# A minibinder for a DUF6933 protein

Our target is a DUF6933 domain-containing protein from Bacillaceae.

Target sequence: MHIQLTKKLSDEMKIKVVKPDLTNEIQLFCWHANIFKIGRKKCVLVMNNVTRYCFIIYGLVKKDFTNFEELMKENLMTNFLANEFDVQKIDLYMEQLGEVQYTATSDRSIISQMNDMIINAEYIIYHMAEKDEVISLLDLNFKLNETPLVKLGSYPLKLMSEALDNLV

Starting binder: MSDKEFRSLLRHFIESLKREMRAGRQSRERLRRFFKNFLKFMESNPAFSSFFDVDDLLDRLDEDEEEAFEYFIEKAEEYLERR

Co-folded model of the target and the binder:
Amino acid sequence: MHIQLTKKLSDEMKIKVVKPDLTNEIQLFCWHANIFKIGRKKCVLVMNNVTRYCFIIYGLVKKDFTNFEELMKENLMTNFLANEFDVQKIDLYMEQLGEVQYTATSDRSIISQMNDMIINAEYIIYHMAEKDEVISLLDLNFKLNETPLVKLGSYPLKLMSEALDNLV
Amino acid sequence: MSDKEFRSLLRHFIESLKREMRAGRQSRERLRRFFKNFLKFMESNPAFSSFFDVDDLLDRLDEDEEEAFEYFIEKAEEYLERR
Repeated sequence: MHIQLTKKLSDEMKIKVVKPDLTNEIQLFCWHANIFKIGRKKCVLVMNNVTRYCFIIYGLVKKDFTNFEELMKENLMTNFLANEFDVQKIDLYMEQLGEVQYTATSDRSIISQMNDMIINAEYIIYHMAEKDEVISLLDLNFKLNETPLVKLGSYPLKLMSEALDNLV
Repeated sequence: MSDKEFRSLLRHFIESLKREMRAGRQSRERLRRFFKNFLKFMESNPAFSSFFDVDDLLDRLDEDEEEAFEYFIEKAEEYLERR
């Protein structure tokens, strides 16, 4: 599994990252991640390099940034399980993740789409918080993945479902 | 999956389940699917299957979803306390 970190996120994790070499990487197992805040809560948006499938990790503390690999895999798993994905394909995907490698970001298009998704997430959370004290993270992440991608003529949830169905 | 990884995932799952049960805007279908898919994902894990009866949990889910979630959380917390 390859996670490309923004400078803000790598600084928070207190790790040094280098420019990626993705020439031999299967892009479906490569992700971008960025840190942002909602009120006083530190959050991370994670986005797939191929499908733009994304999820938010909500309310991270310092310990979470030192154990980020485990937290990342657990949040990925639980977000996949909340969708209409084939559980056997989820298992196959999770088995192929391997060890996590961290590098710098390399795709301005993905970074721009991540920033757009962060803005969208802030609006959704704001409206949820007006109605309820407890925010559904599964519902939030589902709504983000229903957001159409202008350049692709589709949305992340559909693209990720298709990619998982084609996994061998 | 190592025992440490399994325990960490189980803890993460029940924390997520508790949060989603308390959330004011919650899709019943999504929460039910989340729970059911977790059971199907975990049923091939010997540590999980030796302590949790998936068929019984699925029967409970069909009878009363909220009771099934609360029962599972209680059983999972019991498992996480053992050494």

Every structure and effect we discuss is a computed prediction, not a measurement.

## The first helix and the loop that follows

We begin with S8K and H12Q in the binder's first helix, a pair predicted to be severely damaging relative to the parent, our best design so far. Binder Ser8 hydrogen bonds to the target's Glu70 and Glu74, whereas lysine forms a salt bridge with Glu70 alone. Binder Gln12 keeps histidine's hydrogen bond to target Thr78, but binder Leu9 loses target Met77. The new charge pair may be poor compensation for that fit.

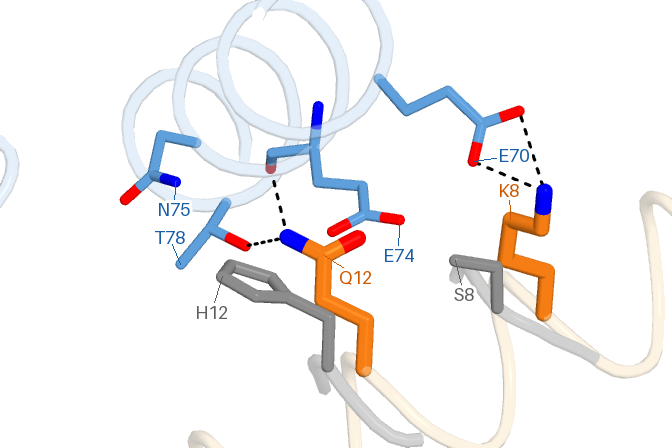
S8K and H12Q near target Glu70, Glu74 and Thr78, with old side chains gray, new ones orange and target residues blue. Dashes in these pictures mark polar contacts in a single prediction; the text counts only contacts that most of the models share.

Now take S8R and H12Q, with A23W in the loop and F38L in the second helix. The prediction is again very damaging. The tryptophan gains the target's Tyr58 and Leu137, but binder Arg8 holds neither glutamate, Gln12 loses the bond to target Thr78, and Leu38 gives up phenylalanine's contact with target Leu81. Losses along the helices seem to outweigh the gains.

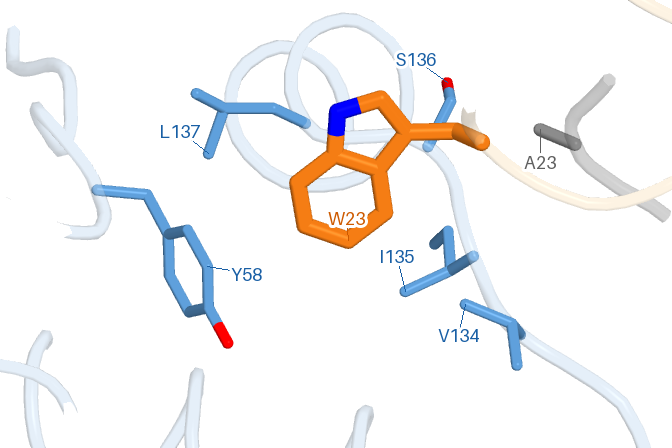
A23W beside target Tyr58, Val134, Ser136 and Leu137.

At the far end of the first helix, E20A with R22Q is predicted to be highly damaging. Binder Glu20 hydrogen bonds to the target's Ser136 and the backbone of Leu137 and Leu138. A carboxylate is well suited to accepting such bonds, and alanine's methyl group cannot. Binder positions 19 and 22 also lose target Val134, and new bonds from positions 24 and 25 apparently fail to compensate.

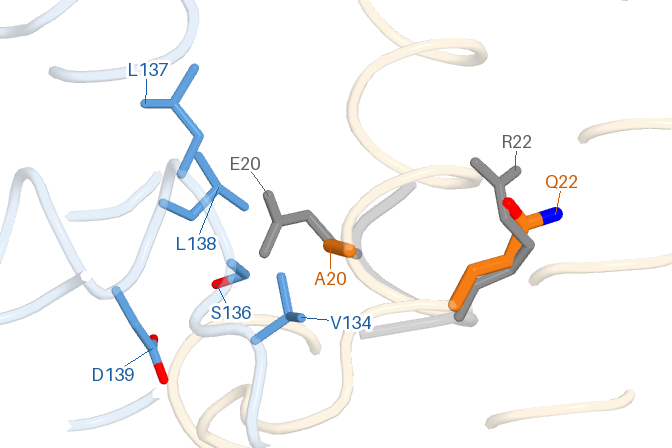
E20A and R22Q facing target Val134, Ser136, Leu137 and Leu138.

Our next design spans both helices and the loop with F13M, A23P, G24F and R30D, and is predicted to be severely damaging. It has no reliable placement on the target, so we reason from the parent. There, binder Arg30 lies against the target's Ala82, Leu138 and Phe142 and pairs with Asp139. Aspartate could turn that attraction into repulsion, though proline might equally distort the loop.

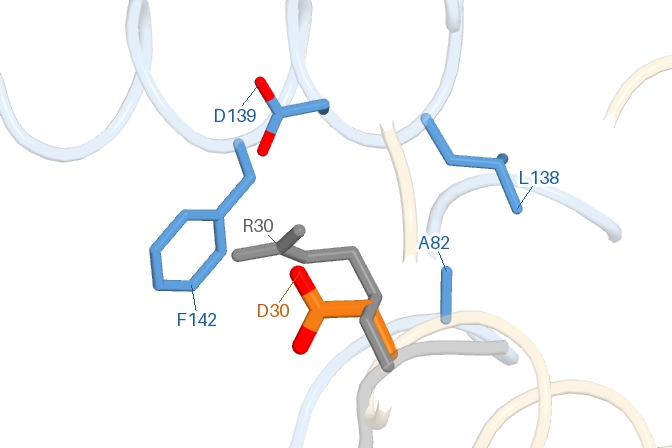
R30D, laid onto the parent's pose, near target Ala82, Leu138, Asp139 and Phe142.

## The second helix and the target loop around Glu84

Consider H12F together with R25E, R33A and N37Q in the second helix. These are predicted to be tolerated, with essentially no change. Binder Phe12 loses the hydrogen bond to target Thr78. Binder Ala33 gives up the salt bridge to target Glu84, but binder Arg30 takes it over, leaving its bridge to target Asp139. At binder position 37, the longer glutamine trades backbone bonds at the target's Leu81 and Asn83 for Phe85. The exchanges seem to balance, and we keep the parent.

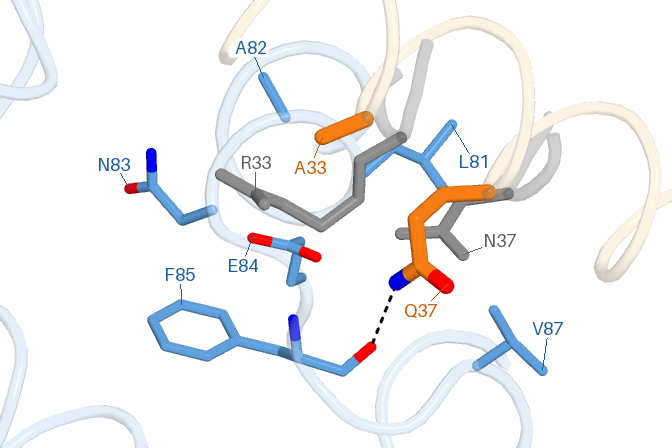
N37Q and R33A beside target Leu81, Asn83, Glu84 and Phe85.

Combine L9Q with the same R25E, R33A and N37Q, and the prediction is strongly damaging. The second helix rearranges much as before. However, binder Leu9 rests on the target's Glu74 and Met77, while glutamine finds no lasting partner, and neighboring binder Ser8 loses its hydrogen bonds. This suggests that position 9 needs a hydrophobic side chain, although the two designs also differ at position 12.

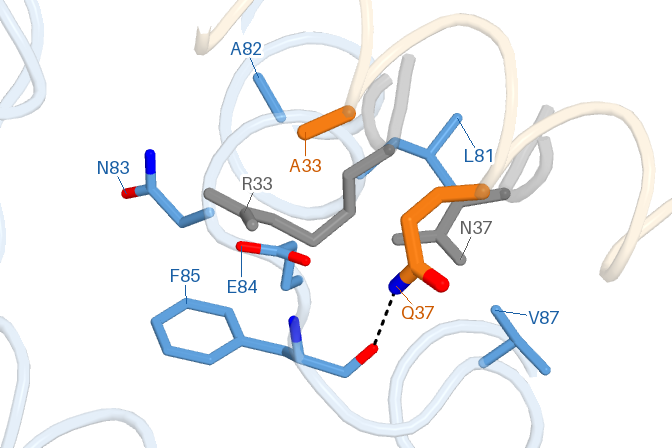
N37Q and R33A in this design, with target Leu81, Ala82, Glu84 and Phe85.

## Across the face of both helices

The set H12Q, R19I, A23W and R33K is predicted to be very damaging, and its position on the target is uncertain. In the parent, binder Arg19 and Arg33 hydrogen bond to the target backbone at Ile135 and Ala82, respectively. Isoleucine's side chain cannot donate a bond, and lysine keeps arginine's charge without its broad bonding group. Any of the four mutations could contribute.

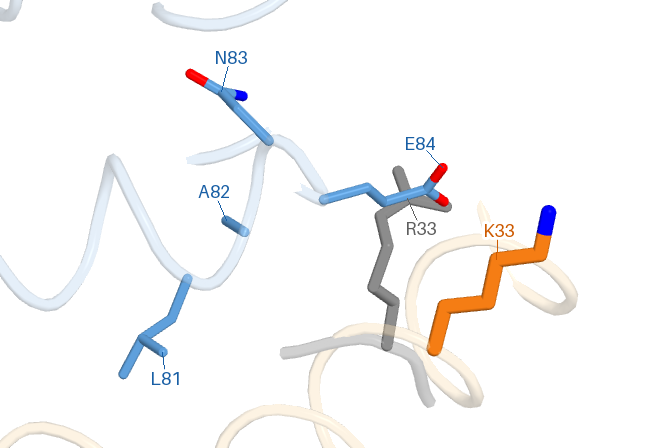
R33K near target Ala82, Asn83 and Glu84.

For E20L with R30E, one in each helix, the predicted effect is severely damaging. No dependable complex emerges, but the parent offers clues. Leucine cannot reproduce binder Glu20's hydrogen bonds, and glutamate at binder position 30, like aspartate earlier, would bring negative charge toward target Asp139.

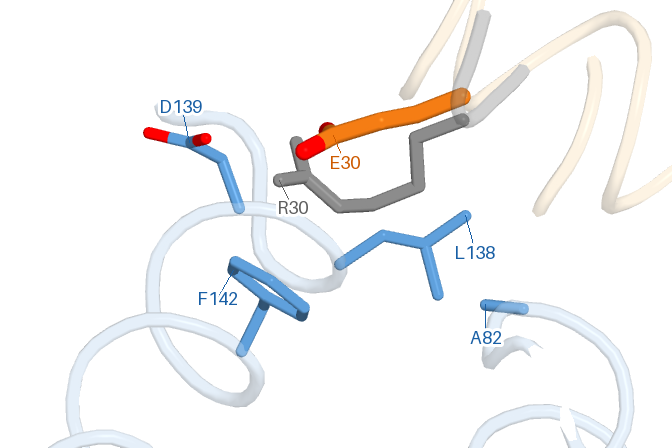
R30E, laid onto the parent's pose, beside target Ala82, Leu138, Asp139 and Phe142.

Next come L9E, A23F, N37T and F41H, together predicted to be highly damaging. Again we cannot trust the new contacts. The parent's Phe41, on the second helix, covers a largely hydrophobic target patch of Met77, Leu81, Val87, Ile90 and Asp91. Histidine is smaller and more polar, and with a charge replacing binder Leu9, the packing around target Met77 plausibly suffers from both helices.

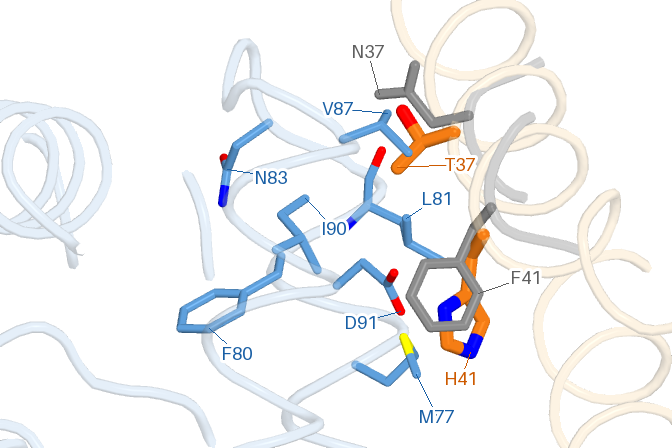
F41H and N37T, laid onto the parent's pose, among target Met77, Leu81, Asn83, Val87 and Ile90.

We return to H12F, R33A and N37Q, now with D62E in the fourth helix. This design is predicted to be strongly damaging. Binder positions 33 and 37 behave as before, but binder Ser8 loses target Glu70, and binder Arg19 loses the target's Val134 and Ile135. The tolerated design differs only in having R25E and lacking D62E. Neither position makes a firm contact, so the contacts do not readily explain the gap.

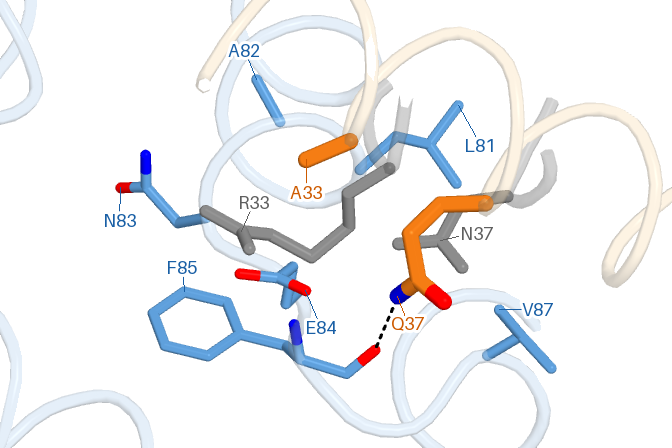
N37Q and R33A against target Leu81, Glu84, Phe85 and Val87.

## The two ends of the first helix

Pairing L9N with E20Y is predicted to be severely damaging and leaves the binding arrangement unresolved. Asparagine puts a short polar group where leucine meets target Met77, while tyrosine puts a bulky ring where the carboxylate meets the target backbone. Either could loosen its end of the helix.

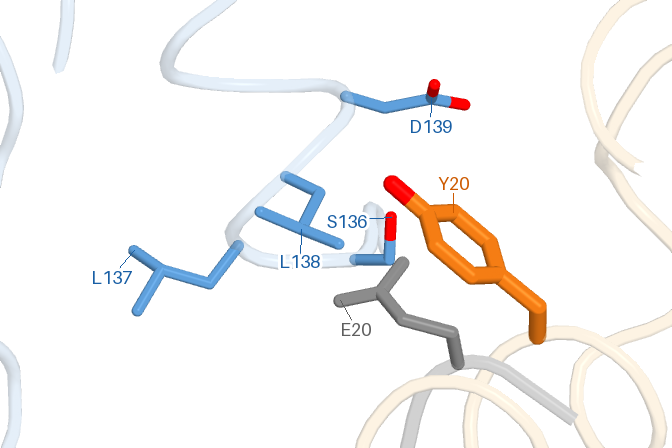
E20Y beside target Ser136, Leu137, Leu138 and Asp139.

The neighboring mutations S8N and L9Q are also predicted to be very damaging. Without a credible placement, we can only infer that they disturb serine's bonds to the target's Glu70 and Glu74 and leucine's packing against target Met77. Each polar replacement of binder Leu9 has fared badly, though always alongside other mutations.

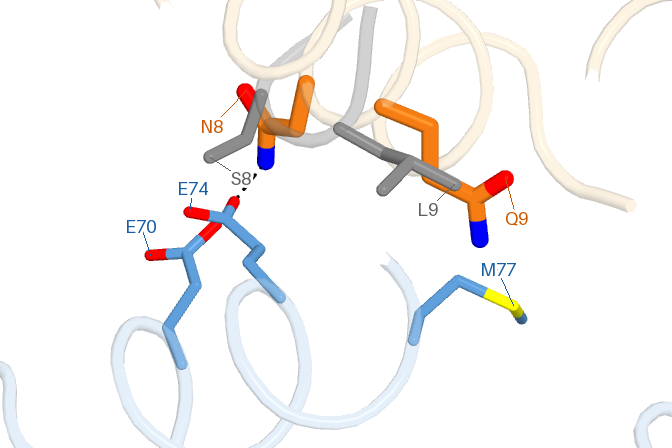
S8N and L9Q near target Glu70, Glu74 and Met77.

## Either side of the binder's loop

Now put S16T in the first helix and R25E at the start of the second. This pair is predicted to be advantageous. Binder Ser16 has no stable contact, whereas threonine, with its extra methyl group, grazes the target's Thr78 and Leu138. Binder Arg25 only brushes target Asp132, and glutamate has no steady partner. Threonine may fill a little space, but some packing is lost at binder His12 and Ala23, and the contacts do not settle which mutation helps. We carry both forward in our new parent.

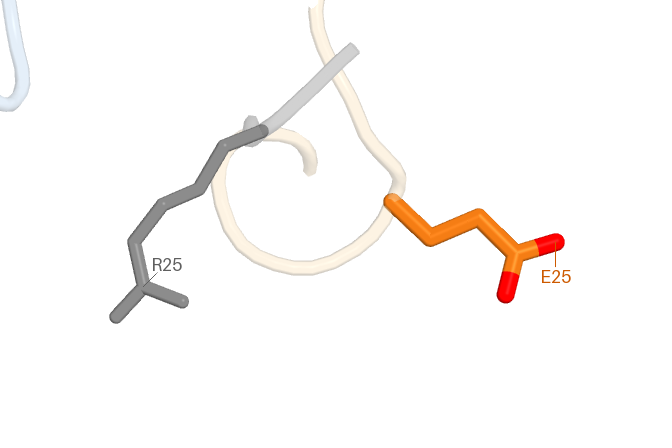
R25E, with the old binder laid onto the new pose and no target residue close enough to draw.

On that parent, E20Q, R22Y, F34L and K40Q are predicted to be strongly damaging. Binder Gln20 still touches the target's Ser136 and Leu138 but loses glutamate's hydrogen bonds, suggesting that a similar shape is not enough. Binder Tyr22 loses target Val134. In the second helix, binder Leu34 keeps the target's Thr78, Leu81 and Ala82 but falls short of Leu138, which phenylalanine reaches. Binder Gln40 settles against target Val87, apparently to little avail.

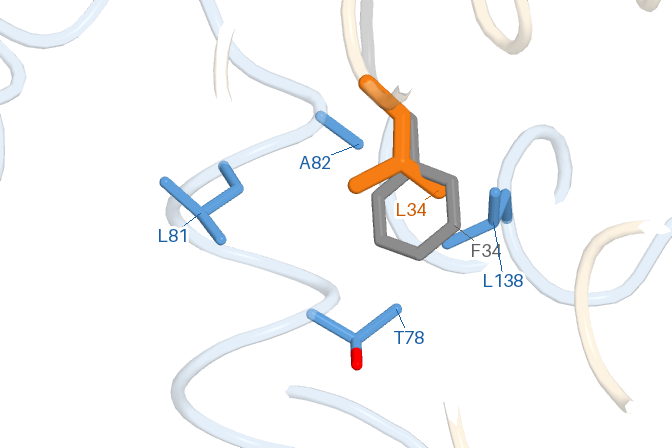
F34L among target Thr78, Leu81, Ala82 and Leu138.

From the same parent we try R19Y in the first helix with S27G, N37Q and F38M in the second, and the predicted effect is advantageous. Binder Tyr19 retains arginine's hydrogen bond to the backbone of target Ile135 and lies against the target's Val134, Ile135 and Leu137, a hydrophobic surface that should suit a ring. Binder Gln37 again bonds to the backbone of target Phe85, and binder Phe13 gains the target's Met77 and Leu81. In exchange, binder positions 27 and 30 lose their polar links to target Asp139, and Met38 only skims target Leu81. Tyrosine is an appealing explanation, but no design isolates it. All four mutations are kept.

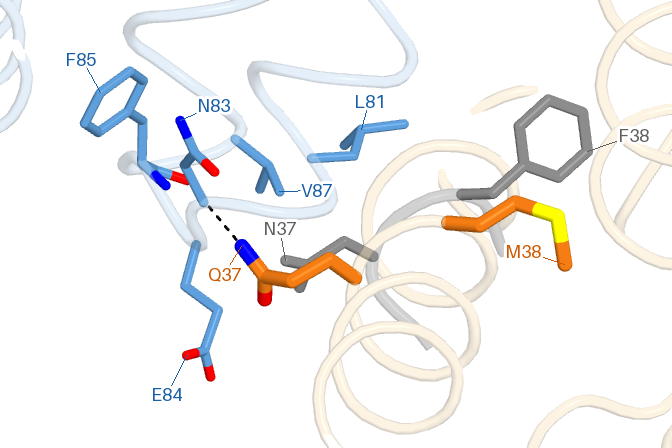
N37Q and F38M beside target Leu81, Glu84, Phe85 and Val87.

## The whole interface

Our best design overall therefore carries S16T, R19Y, R25E, S27G, N37Q and F38M, a combination predicted to be advantageous over the start.

Final binder: MSDKEFRSLLRHFIETLKYEMRAGEQGRERLRRFFKQMLKFMESNPAFSSFFDVDDLLDRLDEDEEEAFEYFIEKAEEYLERR

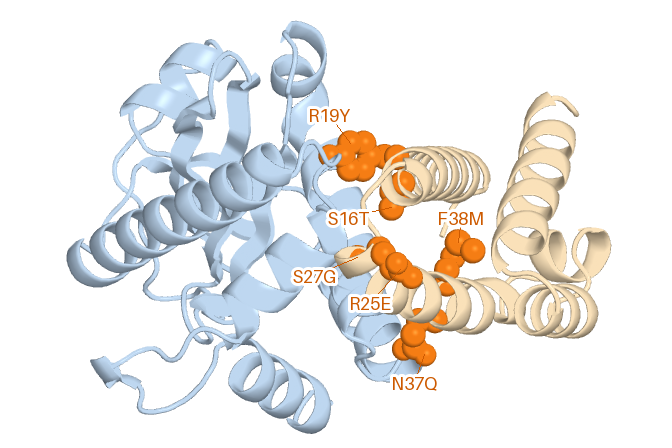
The final complex, with the target pale blue, the binder pale orange and side chains that differ from the start as orange spheres.

So what does this target want? Our mutations come in groups, so lessons about single positions remain inferences. The predictions favor a hydrophobic center, with the binder's Leu9, Phe13, Phe34 and Phe41 covering the target surface around Met77, Leu81, Val87 and Leu138, and a compact threonine at binder position 16 alongside.

Around that center, they favor closely fitted polar groups on the binder: a small hydroxyl at position 8 for target Glu70 and Glu74, a carboxylate at 20 for target Ser136 and the adjoining backbone, arginine at 30 near target Glu84 and Asp139, and an amide at 37 that reaches the target backbone. At position 19, they favor a side chain that both packs and donates a hydrogen bond, as tyrosine does. Binder His12 and Arg33 add contacts but can be replaced in at least one setting.

The predictions argue against polar residues at binder position 9, larger residues at 8, acids at 30, smaller replacements for the phenylalanines at 34 and 41, and giving up Glu20, even for glutamine.